Researcher: The target is a bacterial Asp23/Gls24 family envelope stress response protein: MGDEERQIGTVKIDKEVLGTIARAAAKRVEGVHKIVTSLVGGIAQLIRKSPDAGIKVVVGEGEVSFELGVIVKYGVNIPEVTYKIQTAIKEEVEKMSGLKVTKVDVVVRGVYMEEKKGEKE

The starting design is this minibinder: MSEEKKLPELELVLIRKTENGQYVLVLYSRWKDGSENLVRVELDPEGMEEAYEQFKRFVEERRKQ

Predicted starting complex, target first:
Amino acid sequence: MGDEERQIGTVKIDKEVLGTIARAAAKRVEGVHKIVTSLVGGIAQLIRKSPDAGIKVVVGEGEVSFELGVIVKYGVNIPEVTYKIQTAIKEEVEKMSGLKVTKVDVVVRGVYMEEKKGEKE
Amino acid sequence: MSEEKKLPELELVLIRKTENGQYVLVLYSRWKDGSENLVRVELDPEGMEEAYEQFKRFVEERRKQ
């Protein structure tokens, strides 16, 4: 009888809800073009039939961590944008869920370039 | 006062080699509350060089306070 009532006596927030909060927070950061999977190219191709897999969420005891990929707009200061992403996710998730965010890992996968039409350089 | 405390206790810029032979730029930070953040940049060599300089300046300028 050593099992505790952790599942019974605790309100658990679904990983999908946490991921949705984190995704919304990240999308609001200036300089972010797109949120993408954190998995590297080859694996990402194989998982294409999971089209909205975006943010990896790991939930622990009162804690949560995230891993996400981003494509940033050309010309941004990458560390400033990624710092804002990490801060926004931490603040929103902690506020809305009460969990402690222990890690937000961000993978910058690419840079989106808004080309002037007809000029490729 | 409390705004000045929004810096991590440790920030490091690292370069790591992936299994596919490309280099990955990493910004690691650790905060007073024990939380850790990692940024990985996986860009072409030109983008990597620019990101590396940005990351170095970002860390150095914050520590000059």

How does it sit?

Modeller: Its third strand pairs with the target's backbone at T102, V106 and V108. Its helix rests against target I78 to Y83, and binder D33 forms a salt bridge with target K90. All structures and outcomes here are computed predictions, not measurements.

Researcher: What happens with D33N, E42R and F55D?

Modeller: The mutant ranks far worse, with no reliable pose. In the parent sequence, D33 and E42 pair with target K90 and R109, while F55 rests on target I78 and P79. Removing both acids and putting charge on a hydrophobic patch could each hurt.

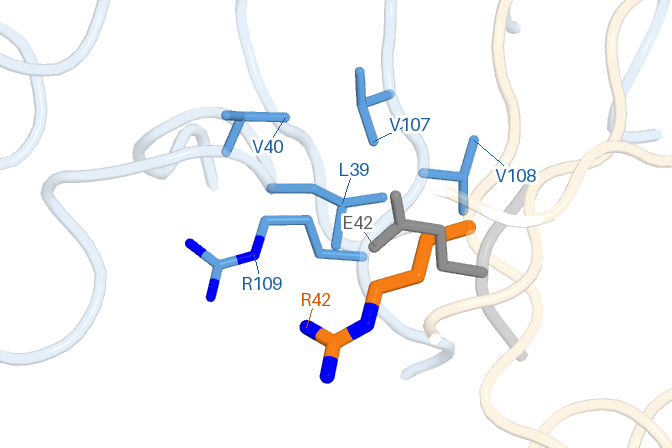
E42R near target V107, V108 and R109, with the old side chain gray, the new one orange and target residues blue. The close-ups each come from a single predicted structure, whose polar contacts are dashed; some don't hold up in repeat predictions, and the text doesn't count them.

Researcher: And S2P with A51V?

Modeller: Far worse, and the model cannot place it confidently. Binder S2 had no stable contact and A51 only grazed target I78, so the contacts don't explain the drop.

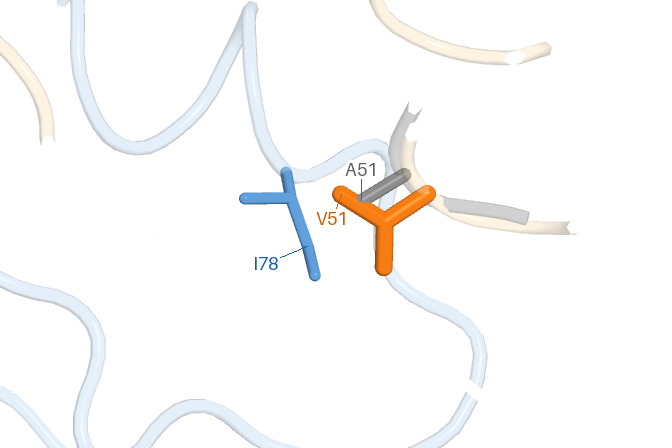
A51V beside target I78.

Researcher: How about D33Y and Q54L?

Modeller: This pair ranks far worse, leaving the pose uncertain. Tyrosine lacks D33's charge for target K90, and leucine cannot make Q54's hydrogen bonds to the target backbone at V76 and I78. Either loss might matter.

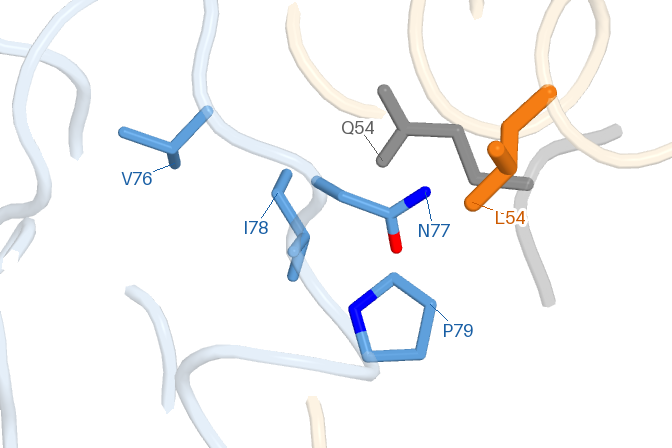
Q54L overlaid on the parent pose, near target V76, N77, I78 and P79.

Researcher: What do D33E, V41N and E42W do?

Modeller: They rank far worse, without a dependable pose. Position 33 stays acidic but lengthens, a polar amide replaces the valine against target V108, and tryptophan cannot form a salt bridge with target R109. Their effects can't be separated.

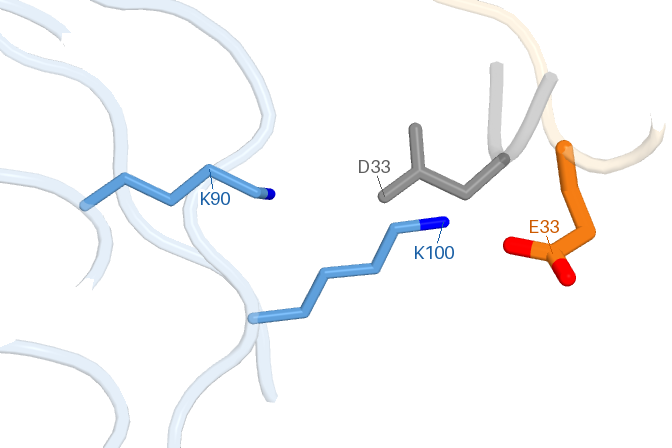
D33E overlaid on the parent pose, near target K90 and K100.

Researcher: Take L38N, R40I and L43A.

Modeller: That mutant ranks worse. The strand pairing survives and N38 adds a hydrogen bond to target D105. However, I40 loses the salt bridge to target E67, and the short A43 no longer rests on target G110 and V111. Those losses may outweigh the gain.

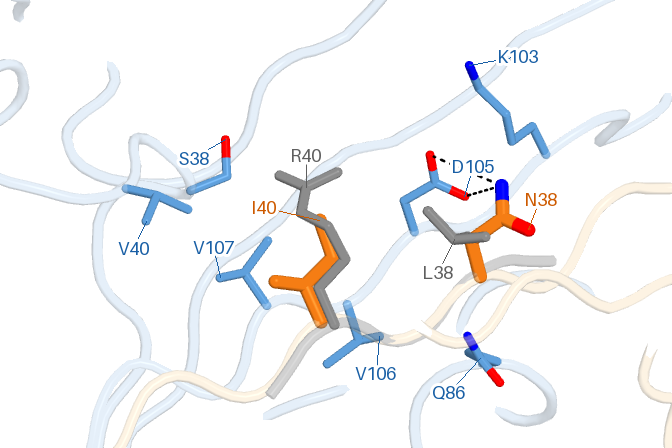
L38N and R40I with target Q86, D105, V106 and V107.

Researcher: What about D33E with F58Q?

Modeller: The ranking is far worse, and no trustworthy pose emerges. Binder F58 covered target P79, E80 and Y83, which a flexible, polar glutamine probably does poorly. D33E could also contribute.

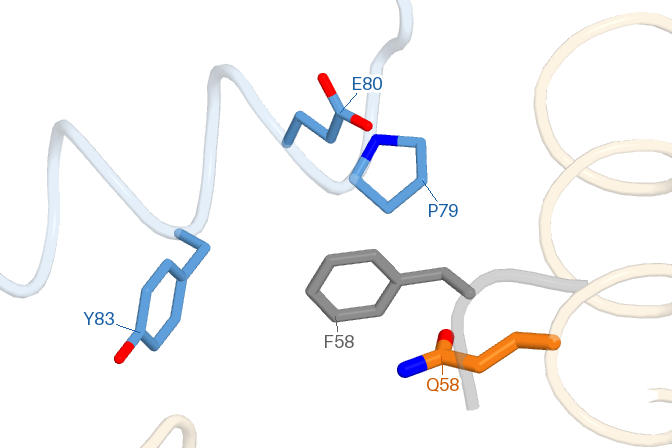
F58Q overlaid on the parent pose, near target P79, E80 and Y83.

Researcher: And K6Q, E36D and E42M?

Modeller: Together they rank far worse, with the placement unresolved. Binder K6 only brushed target Y83. E36 paired with target T102 through its backbone, and aspartate is less suited to strands. Methionine gives up the charge that met target R109. No single cause stands out.

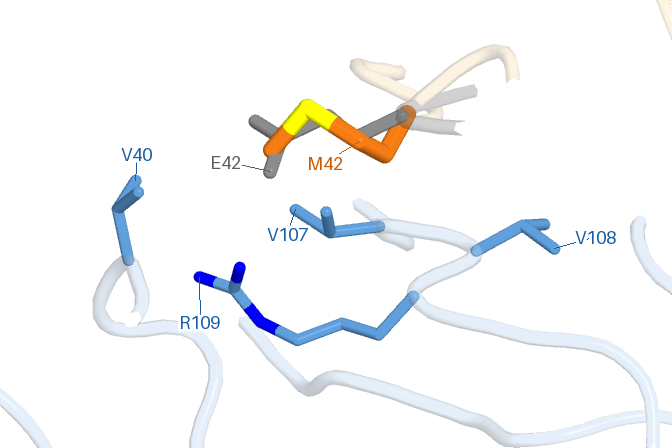
E42M overlaid on the parent pose, near target V107, V108 and R109.

Researcher: How do N37K and F58M fare?

Modeller: This mutant ranks better and becomes the parent sequence. K37 gives up asparagine's hydrogen bond to the target V104 backbone, but its long chain lies against target Y83 as well as Q86. Nearby, binder W31 reaches target V104, E36 pairs with that residue's backbone, and S35 hydrogen-bonds to target K90. M58 touches only target P79, less than phenylalanine did, so I suspect the gain arises around K37, though it isn't isolated.

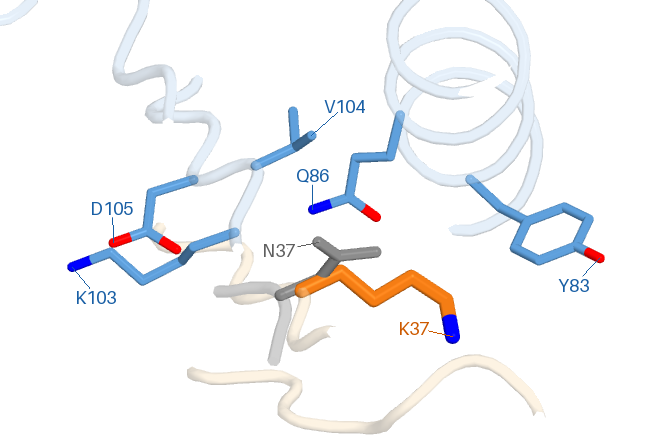
N37K with target Y83, Q86 and V104.

Researcher: What of T18P, A51V and M58F?

Modeller: They rank better, and all are carried forward. The restored F58 covers target E80 and Y83 again, and V51 rests on target I78, which alanine hardly reached. P18 makes no lasting contact. Fuller packing by the binder helix may offset the loosening of binder E42 and L43 from target V107 and V108. Evidently A51V can be tolerated, despite its earlier showing with S2P.

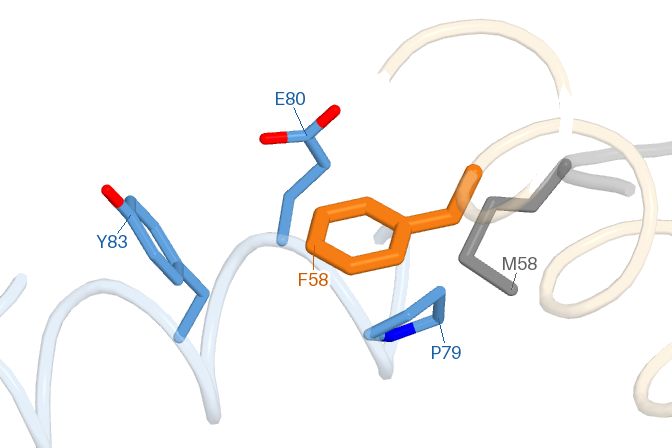
M58F against target P79, E80 and Y83.

Researcher: Now K37G, R57E and R62A?

Modeller: This combination ranks far worse and has no convincing pose. Glycine removes the side chain lying on target Y83 and Q86 and may destabilize the strand. Alanine shortens R62, which also touched target Y83, while R57 had no consistent contact. Uncovering that tyrosine is a plausible cost.

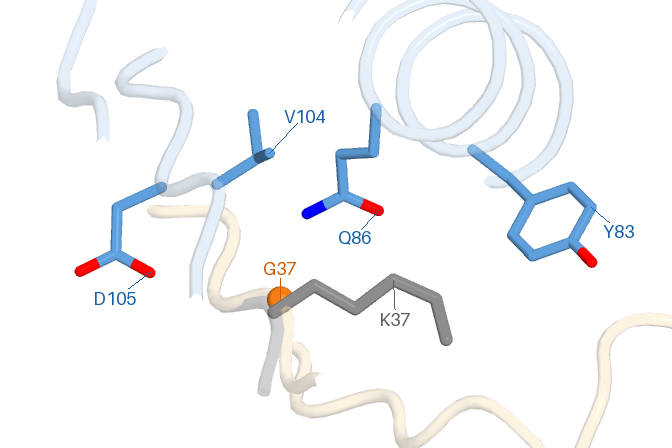
K37G near target Y83 and Q86.

Researcher: Consider K37R, L38F and Q54A.

Modeller: The mutant ranks far worse. R37 keeps lysine's packing and adds a hydrogen bond to target Q86, while F38 keeps the strand pairing and reaches target K103. But A54 loses glutamine's hydrogen bond to the target I78 backbone and its contact with P79, and binder V51 leaves target I78. A loosened helix may outweigh these and other gains on the binder's sheet.

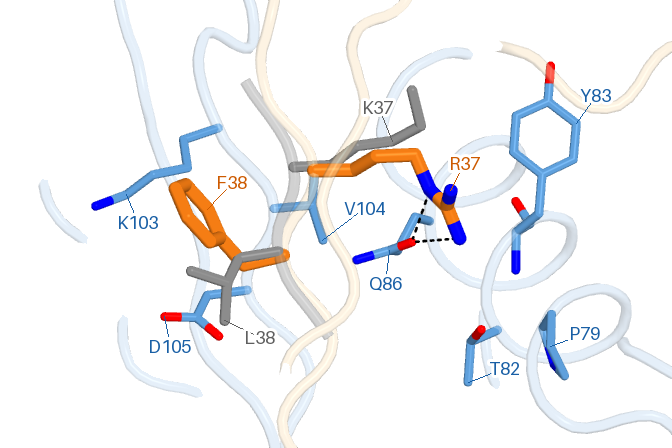
K37R and L38F with target Y83, Q86, K103 and D105.

Researcher: What happens with E36Q, L38E and R57L?

Modeller: They rank far worse, and the pose is in doubt. Binder E36 and L38 both paired with the target's backbone, and L38 lay on target D105, where a glutamate could be repelled. R57 had no regular partner. Repulsion is only an inference here.

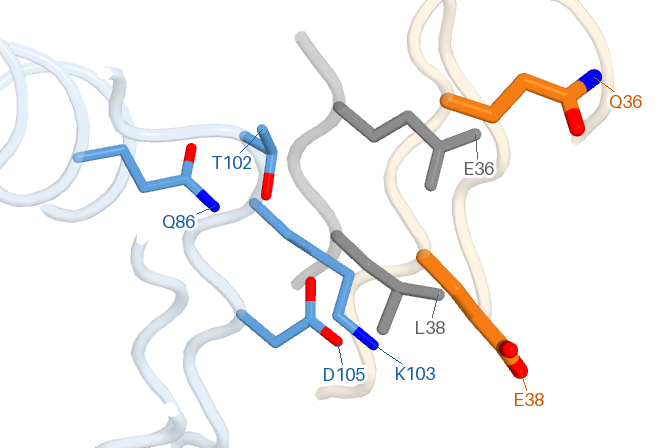
L38E and E36Q overlaid on the parent pose, near target T102, K103 and D105.

Researcher: And W31S, S35Q and F58M?

Modeller: Far worse is the prediction, with no secure placement. Serine cannot replace W31's broad surface against target Q86, K90 and V104. Glutamine may be too long for S35's hydrogen bonds to target K90 and the V101 backbone. F58M appeared in an improved mutant earlier, so I suspect the other substitutions more.

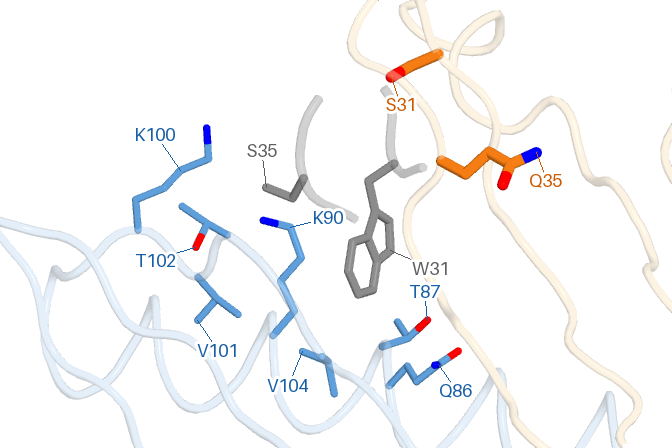
S35Q and W31S overlaid on the parent pose, near target Q86, K90, V101 and V104.

Researcher: How about K5P with R62K?

Modeller: It ranks about the same, so the parent sequence stays. Position 5 has no persistent target contact either way, and K62 lies on target Y83 as arginine did. Either long, basic side chain seems to serve.

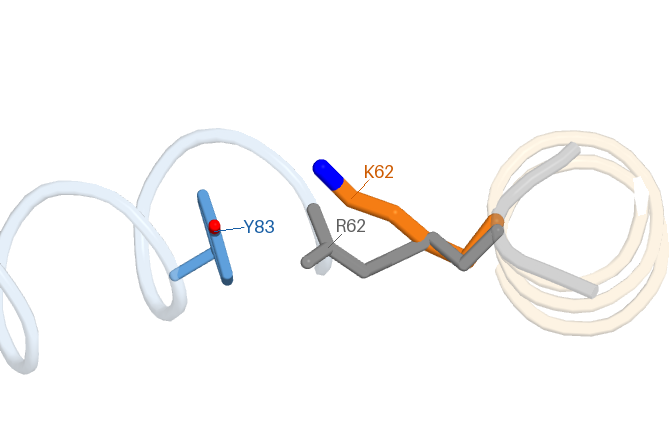
R62K beside target Y83.

Researcher: What do L38S, V41I and E61R do?

Modeller: The mutant ranks better and is the new parent sequence. Binder E61 sat near the like charge of target E80, and R61 turns that into a salt bridge. S38 keeps the strand pairing and trades packing on target D105 for a hydrogen bond, while I41 still rests on target V108. The charge reversal is an appealing explanation, especially as N38 also bonded to D105 in a mutant that ranked worse, but no substitution is isolated.

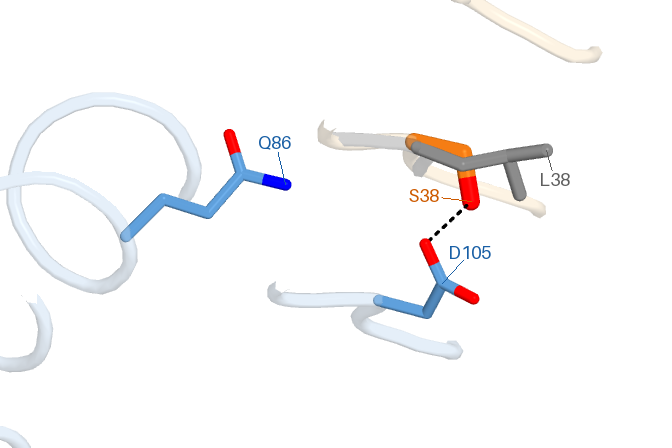
L38S with target Q86 and D105.

Researcher: And S2P, Q22L and S35L?

Modeller: That set ranks worse. Binder positions 2 and 22 have no stable target contact before or after. L35 lies against target K90 and V101 to K103, but loses serine's hydrogen bonds, and binder W31 comes away from target Q86, K90 and V104. The bulkier leucine may be displacing the tryptophan.

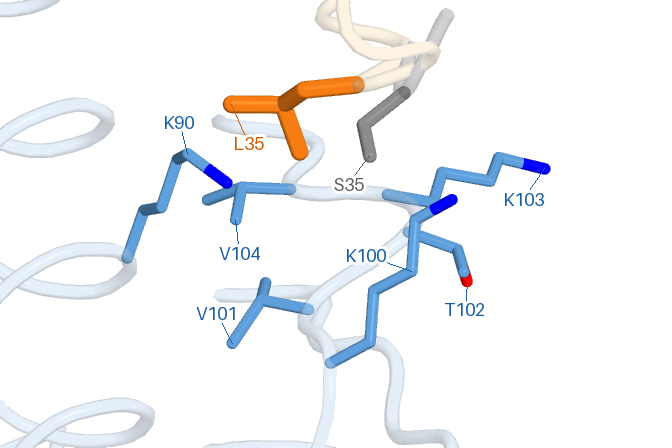
S35L with target K90, V101, T102 and K103.

Researcher: Which design is best overall?

Modeller: The one carrying T18P, N37K, L38S, V41I, A51V and E61R. It ranks far better than the start, and its predicted interface is confident: MSEEKKLPELELVLIRKPENGQYVLVLYSRWKDGSEKSVRIELDPEGMEEVYEQFKRFVERRRKQ

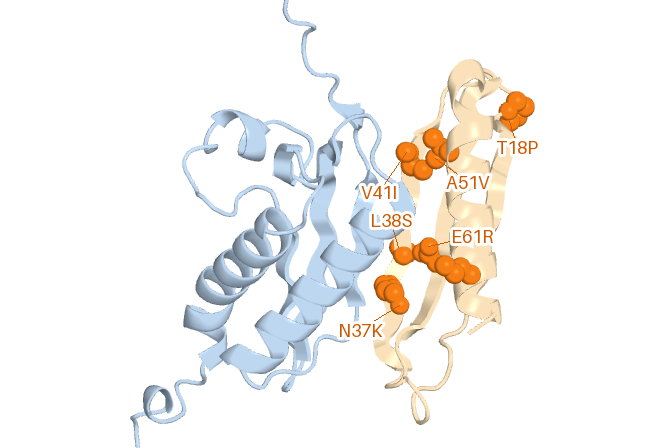
The final complex, with the target pale blue, the binder pale orange and side chains that differ from the start as orange spheres.

Researcher: So what does this target want from a binder?

Modeller: The predictions favor a strand, binder positions 36 to 40, paired with the target backbone from T102 to V108. Along it they favor a long side chain like K37 against target Y83 and Q86, serine at 38 beside target D105, and branched hydrophobic residues at 39 and 41 against target T82 and V108. Nearby, the favored design has a large aromatic W31 against target V104, with an acidic D33 and a small, polar S35 meeting target K90.

On the binder helix, they favor hydrophobic V51, F55 and F58 over target I78, P79 and Y83, with Q54 bonding to the target backbone. Arginine suits position 61 opposite target E80, and arginine or lysine suits 62 on target Y83.

They disfavor mutants that shrink W31 or K37, enlarge S35, remove Q54's amide, put polar groups on the hydrophobic patches, or place an acid beside target D105. Since substitutions always came in groups, each of these preferences remains an inference.